The target is shikimate kinase from Actinomycetes, possibly one domain of the full protein. The site spans several helices and nearby loops, mixing charged and nonpolar side chains.

Target sequence: MTIVLIGPPAAGKTRLGKRLARRLGLPFVDTDAVVVAEHGAISEIFAEHGEPYFRALERAAVADAVARPGIVSLGGGAVLDPDTQADLAATRVVLLTVRPDAIAARIANSKRPLVTDLESWKRLVEARTPLYESLADYTADTSSRPMDAIVEEIARWVGDAQGTENAQSTEDQQSTEQGEP

Starting binder: RKIDFEILEEIRGNPQAQERYLSSVYEDAFRGMEPYTEVLASMLDTEGLSIPEFFEKYVEALREYYSQ

Modelled complex:
């Protein structure tokens, strides 16, 4: 079972992904962290070698991660690759969303606030939203909810999807309207 | 570390490439990676800018960061 987290920067993909993986007893991979560990900051790779070079590294990390069971967190731009989009069809995709006002609150808890230009961040996120929504099997908003509650919600959805698939298979064999035990 | 400003100049006429680059800047900044947190935090009067206008201000701020 492969569960993929997608969504904008600061939606909490890595933090939530680690907790969800622990909750489900699955391995966790952050594909951007794989690229960063081997090659350095994504923006530096882009600015040193150009975008196509970075996208090839990103694509390779994604292809490897989604071929195995576990929780996979994708960088915000990874979903732009058509081969990645095709790979996601065989996975369960969770979209994490976050409102701009929640971003400001999260940044206020850091030593160096980032939100001097929420409008540009919002614009970047809005450009990608139709693609995110088209890929997602489930959507969870992270704006103002405790992370453990979101983790439990997603875990229930994973379990219900497993149970629904089993019940659907059982119902196909026995018929729900006639299968009164 | 190794910023090739000529590569950034090559995308000045390409708003889609600028958007994709700026998206990576925000990703790195939200991961807490320097210098991106400081560079973005130093930028003022960016509300309402188009992607190309924001990109130009970002590159200028980045050059200032590395000029020291």
């Amino acid at each position: 079972m492969t569960i993929v987290l997608i969504g904008p920067p600061a939606a909490g993909k890595t933090r939530l992904g680690k907790r969800l993986a622990r909750r489900l007893g699955l391995p966790f991979v952050d594909t951007d962290a794989v690229v960063v560990a081997e090659h350095g900051a994504i923006s530096e790779i882009f600015a040193e070698h150009g975008e196509p070079y970075f996208r090839a590294l990103e694509r390779a990390a994604v292809a490897d991660a989604v071929a195995r069971p576990g929780i996979v967190s994708l960088g915000g731009g990874a979903v732009l690759d058509p081969d990645t989009q095709a790979d996601l069809a065989a996975t369960r995709v969770v979209l994490l969303t976050v409102r701009p006002d929640a971003i400001a609150a999260r940044i206020a808890n850091s030593k160096r606030p980032l939100v001097t230009d929420l409008e540009s961040w919002k614009r970047l996120v809005e450009a990608r939203t139709p693609l995110y929504e088209s890929l997602a099997d489930y959507t969870a908003d992270t704006s103002s909810r405790p992370m453990d509650a979101i983790v439990e919600e997603i875990a229930r959805w994973v379990g219900d999807a497993q149970g629904t698939e089993n019940a659907q298979s059982t119902e196909d064999q026995q018929s729900t309207e006639q299968g009164e035990p | 570390r190794k910023i090739d400003f000529e590569i950034l100049e090559e995308i000045r006429g390409n708003p889609q490439a600028q958007e994709r680059y700026l998206s990576s800047v925000y990703e790195d900044a939200f991961r807490g990676m320097e210098p991106y947190t400081e560079v973005l935090a130093s930028m003022l009067d960016t509300e309402g800018l188009s992607i190309p206008e924001f990109f130009e201000k970002y590159v200028e701020a980045l050059r200032e960061y590395y000029s020291q």

Structures and binding outcomes alike come from computation, and no experiment supports them. Each step makes replacements in the parent, the best binder so far, and is judged against it.

## Step 1: Y26R and E34N

Problem: What follows from Y26R in helix 2 together with E34N in a loop?

Solution: A large predicted loss. Y26 lies against the target's W121 and L124, while E34 only grazes target R112; the variant has no reliable placement. Arginine may suit that nonpolar patch poorly, but neither replacement is tested alone.

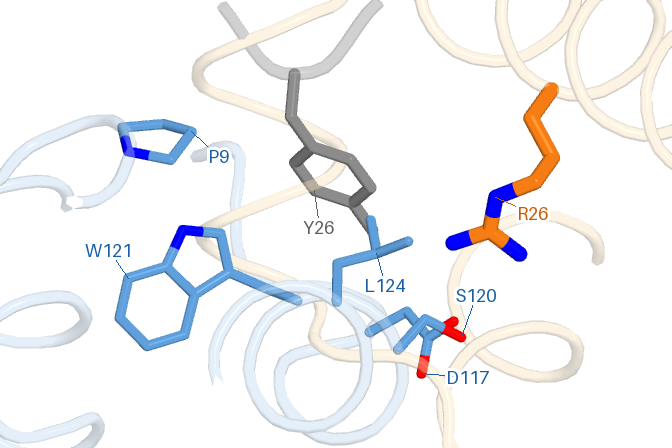
Y26R overlaid on the parent's pose near W121 and L124, with the old side chain gray, the new one orange and target residues blue. Only one of the repeated predictions is pictured each time, with dashes for its possible hydrogen bonds; only those that persist from model to model count as bonds in the text.

## Step 2: R20E and F54L

Problem: How do R20E in helix 2 and F54L in helix 4 fare together?

Solution: They are predicted to impair binding. R20 forms a salt bridge with target E51, and F54 rests on target D117; afterward, the docking is uncertain. Two facing glutamates could repel, though the smaller leucine may also contribute.

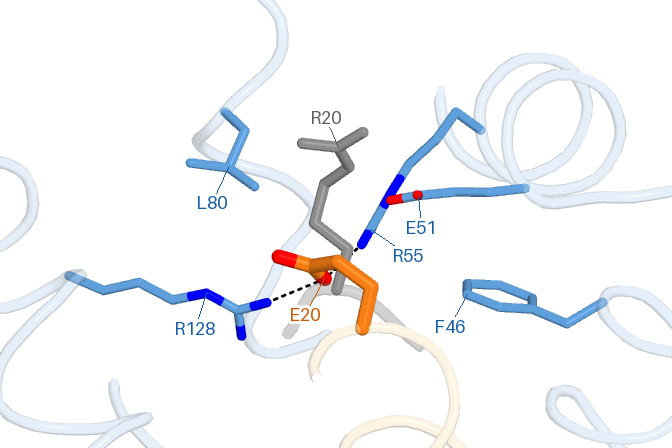
R20E with target E51, R55 and L80.

## Step 3: S23Y

Problem: What does S23Y do in helix 2?

Solution: The variant is expected to be a much weaker binder. Serine donates or accepts hydrogen bonds in little space, and here bonds to target R128. With tyrosine, no dependable complex emerges, perhaps because this parent cannot accommodate the ring.

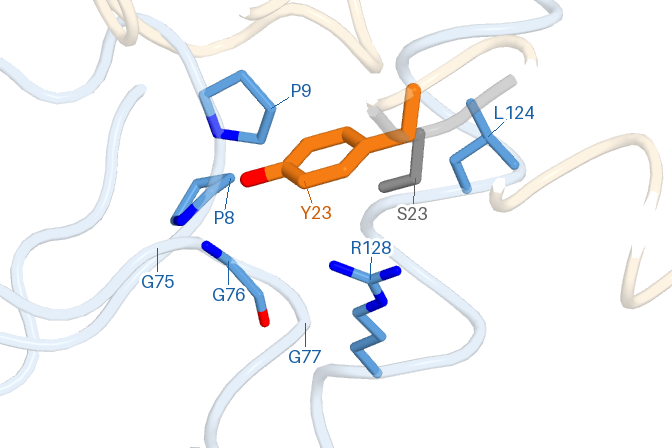
S23Y overlaid on the parent's pose near target P9, G76 and R128.

## Step 4: L22I and Y36A

Problem: What comes of pairing L22I in helix 2 with Y36A in helix 3?

Solution: A large predicted gain, and both carry forward. Either residue at 22 just brushes target L124. Y36 touches target S43 and hydrogen-bonds to the E44 backbone, whereas alanine makes no lasting contact.

Binder I7 now reaches target G50, and binder R20 meets L80 while nearing the like-charged R55; binder I51 leaves R123. Removing the ring may let the binder settle differently, but the credit belongs to the pair.

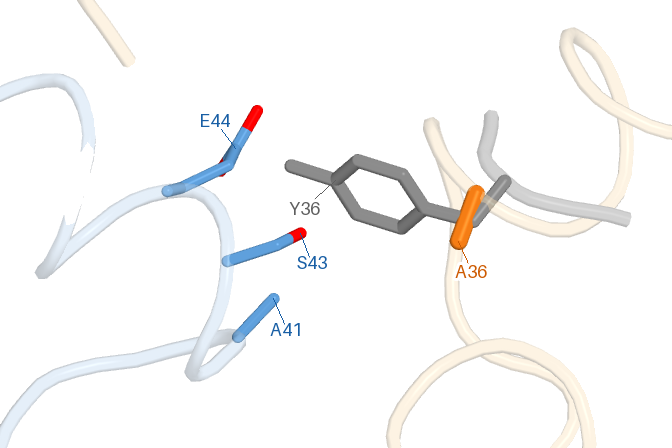
Y36A with target A41, S43 and E44.

## Step 5: G32Y

Problem: What is the effect of the loop replacement G32Y?

Solution: It is predicted to impair binding severely. G32 has no persistent target contact, so lost contacts cannot explain the variant's uncertain placement. The loop may need glycine's backbone freedom or small size.

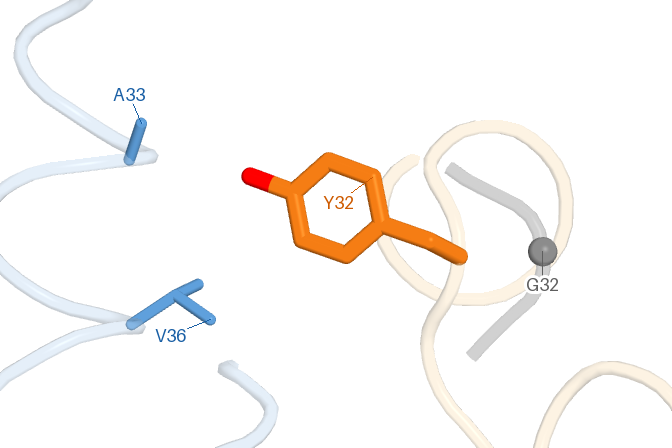
G32Y overlaid on the parent's pose near target A33 and V36.

## Step 6: V25F

Problem: How does V25F in helix 2 affect the design?

Solution: A much weaker binder is expected. Valine only skims target S43, and phenylalanine leaves the complex without a convincing arrangement. The ring may crowd the interface or the binder's own fold.

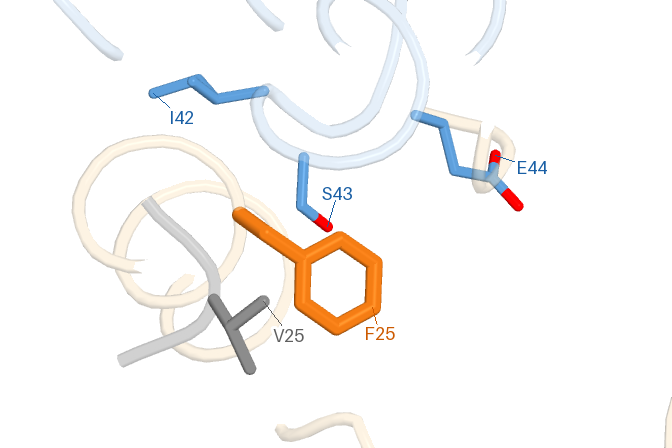
V25F overlaid on the parent's pose near target I42, S43 and E44.

## Step 7: I7S

Problem: What happens with I7S in helix 1?

Solution: The result is a predicted loss. Isoleucine covers target E48, H49 and G50; serine instead touches A47 and hydrogen-bonds to the G50 backbone. Binder Y66 gains target E44, but binder I3 and D4 both lose A47. The new bond apparently cannot make up for the larger nonpolar side chain.

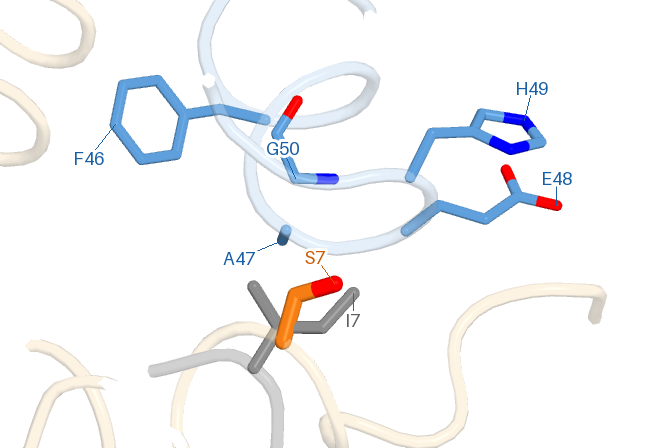
I7S with target A47, E48, H49 and G50.

## Step 8: P35S

Problem: Where does P35S in helix 3 lead?

Solution: To a large predicted loss. Proline sits against target E44, while the serine variant finds no clear docking position. Proline's rigid ring may hold this stretch of backbone in shape.

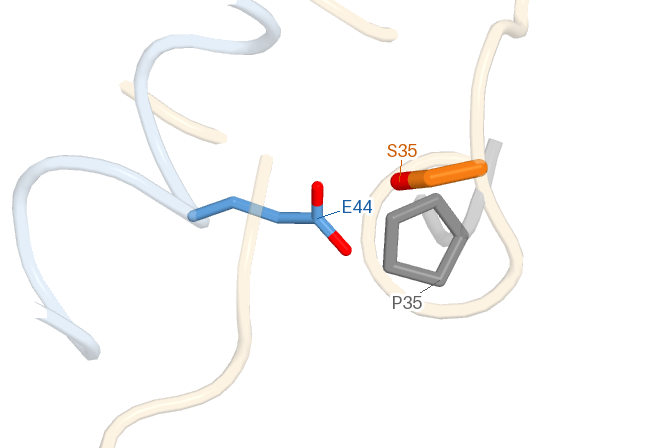
P35S overlaid on the parent's pose beside target E44.

## Step 9: E27D and F30L

Problem: What do E27D and F30L do together in helix 2?

Solution: They are predicted to impair binding greatly. E27 touches target P9 and hydrogen-bonds to the G76 backbone; the shorter aspartate loses both yet stays near the like-charged D32. F30 contacts target P9, A10 and L114, of which leucine keeps only A10.

The binder shifts, losing contacts with target L80, R123 and L124. Reach probably matters, though the two effects cannot be separated.

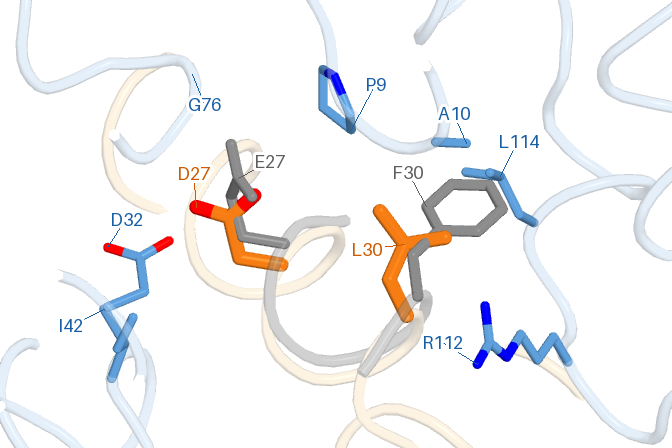
F30L and E27D with target P9, A10, D32, G76 and L114.

## Step 10: D4G

Problem: What does D4G change in the opening loop?

Solution: This variant is expected to be a far weaker binder. D4 shares a backbone hydrogen bond with target A47, and with glycine no trustworthy pose appears. Glycine could form the same bond, so added flexibility is a plausible cause.

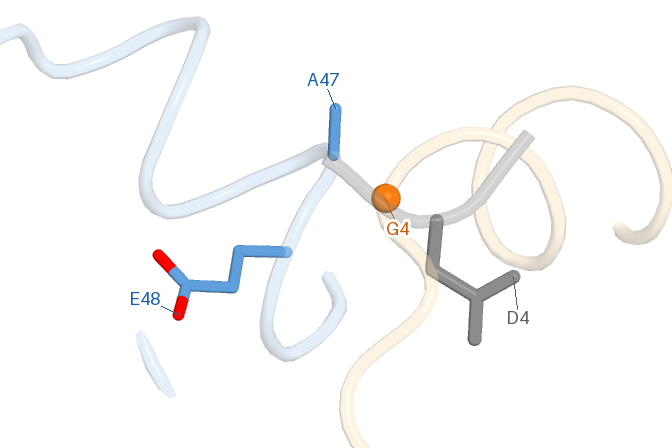
D4G overlaid on the parent's pose near target A47 and E48.

## Step 11: D28P

Problem: How does the design respond to D28P in helix 2?

Solution: With a large predicted loss. D28 nestles against target A41 and I42, hydrogen-bonding to the I42 and S43 backbones and the S43 side chain. The variant cannot be placed reliably. Proline lacks the carboxylate for these bonds and may also distort the helix.

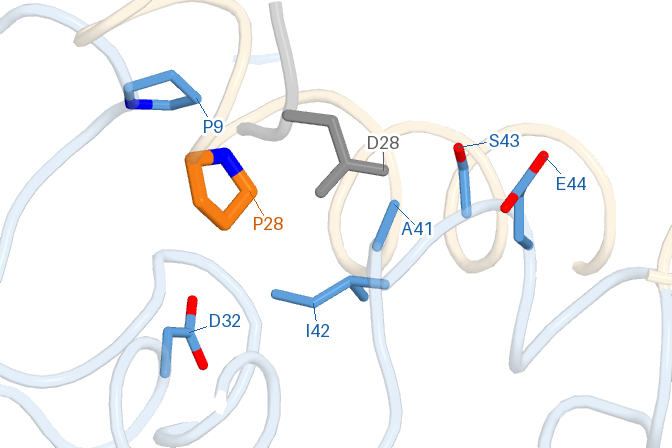
D28P overlaid on the parent's pose near target A41, I42 and S43.

## Step 12: D4S

Problem: What about D4S in the opening loop?

Solution: It is predicted to improve binding and joins the parent. Serine drops the bond to target A47 and makes no stable contact, while binder I3 leaves E44 and A47. Elsewhere, binder T46 hydrogen-bonds to target D117 and binder Y66 meets E44. The A47 bond thus looks dispensable, and the benefit seems indirect.

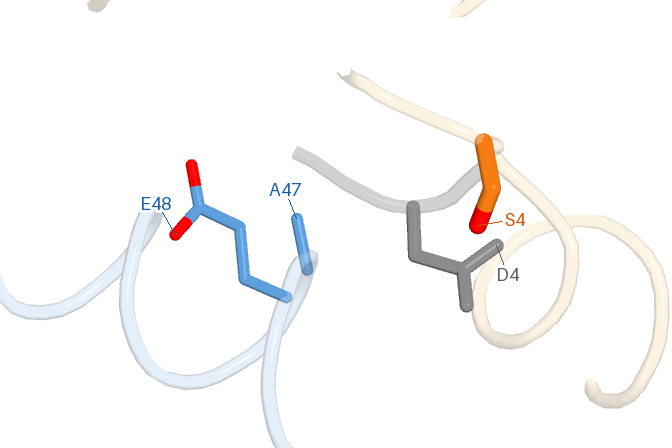
D4S with target A47 and E48.

## Step 13: P35V

Problem: How does P35V fare in helix 3?

Solution: A much weaker binder is expected. Proline contacts target E44, but valine yields no credible complex. With polar serine and nonpolar valine both disfavored, proline's shape probably matters more than its hydrophobicity.

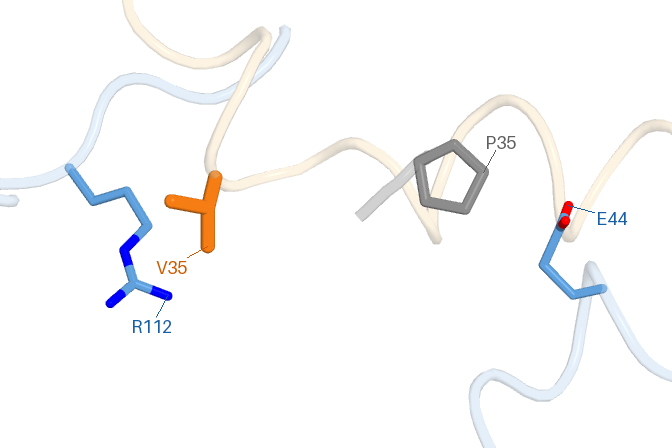
P35V overlaid on the parent's pose near target E44 and R112.

## Step 14: S23Y

Problem: What does S23Y do in the current parent?

Solution: Here it brings a predicted gain and is kept. Serine touches target L124 and hydrogen-bonds to R128. Tyrosine spreads across target P9, G76, L124 and R128 and hydrogen-bonds to Y132. Binder Y26 adds target S120, binder F30 adds V115, and binder L40 gains a backbone hydrogen bond with T116.

Since step 3, the parent has acquired L22I, Y36A and D4S, which may together position the ring more favorably.

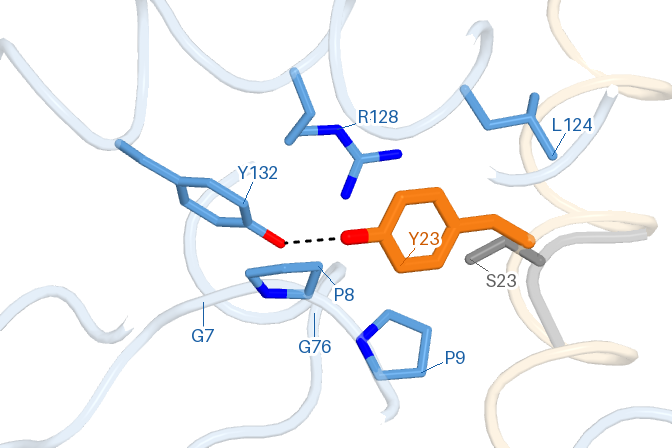
S23Y with target P9, G76, L124, R128 and Y132.

## Step 15: I22M

Problem: What results from I22M in helix 2?

Solution: Predicted binding is about unchanged, so the parent stays. Isoleucine rests on target L124, which methionine only grazes, and binder L40 loses its bond to target T116. Neither change appears decisive.

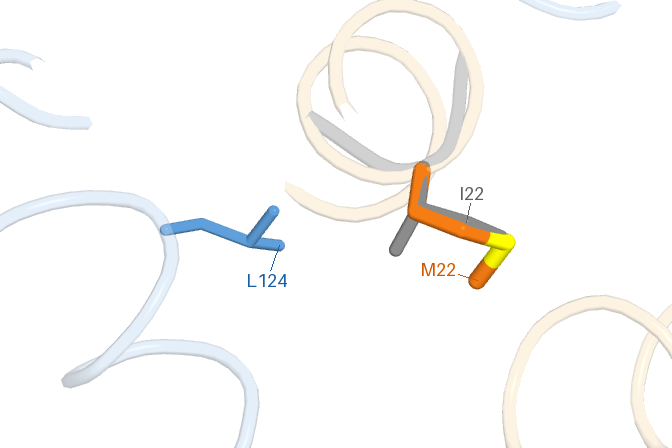
I22M beside target L124.

## The resulting design

The best design carries D4S, L22I, S23Y and Y36A. It has a confidently modelled interface and is expected to be a much stronger binder than the start.

Final binder: RKISFEILEEIRGNPQAQERYIYSVYEDAFRGMEPATEVLASMLDTEGLSIPEFFEKYVEALREYYSQ

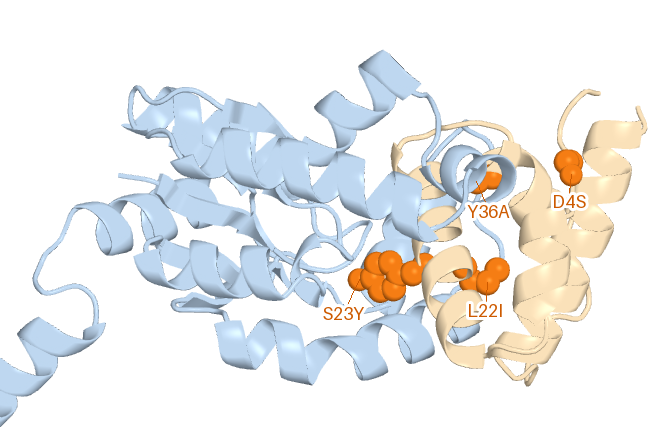
The final complex, with the target pale blue, the binder pale orange and side chains that differ from the start as orange spheres.

## What this target wants

The predictions favor an interface centered on binder helix 2. Aromatic Y23, Y26 and F30 cover the target surface around P9, V115, W121 and L124, with Y23 favored only after the earlier replacements. Acidic E27 and D28 hydrogen-bond to the target backbone at G76 and I42–S43, and positive R20 pairs with target E51. Support for R20, Y26, E27 and F30 rests on contacts and paired replacements.

Elsewhere in the binder, the predictions favor nonpolar isoleucine at 7, proline at 35, serine at 4, and alanine at 36 alongside isoleucine at 22, where methionine also serves. They disfavor bulky rings at 25 and 32, glycine at 4 and proline at 28.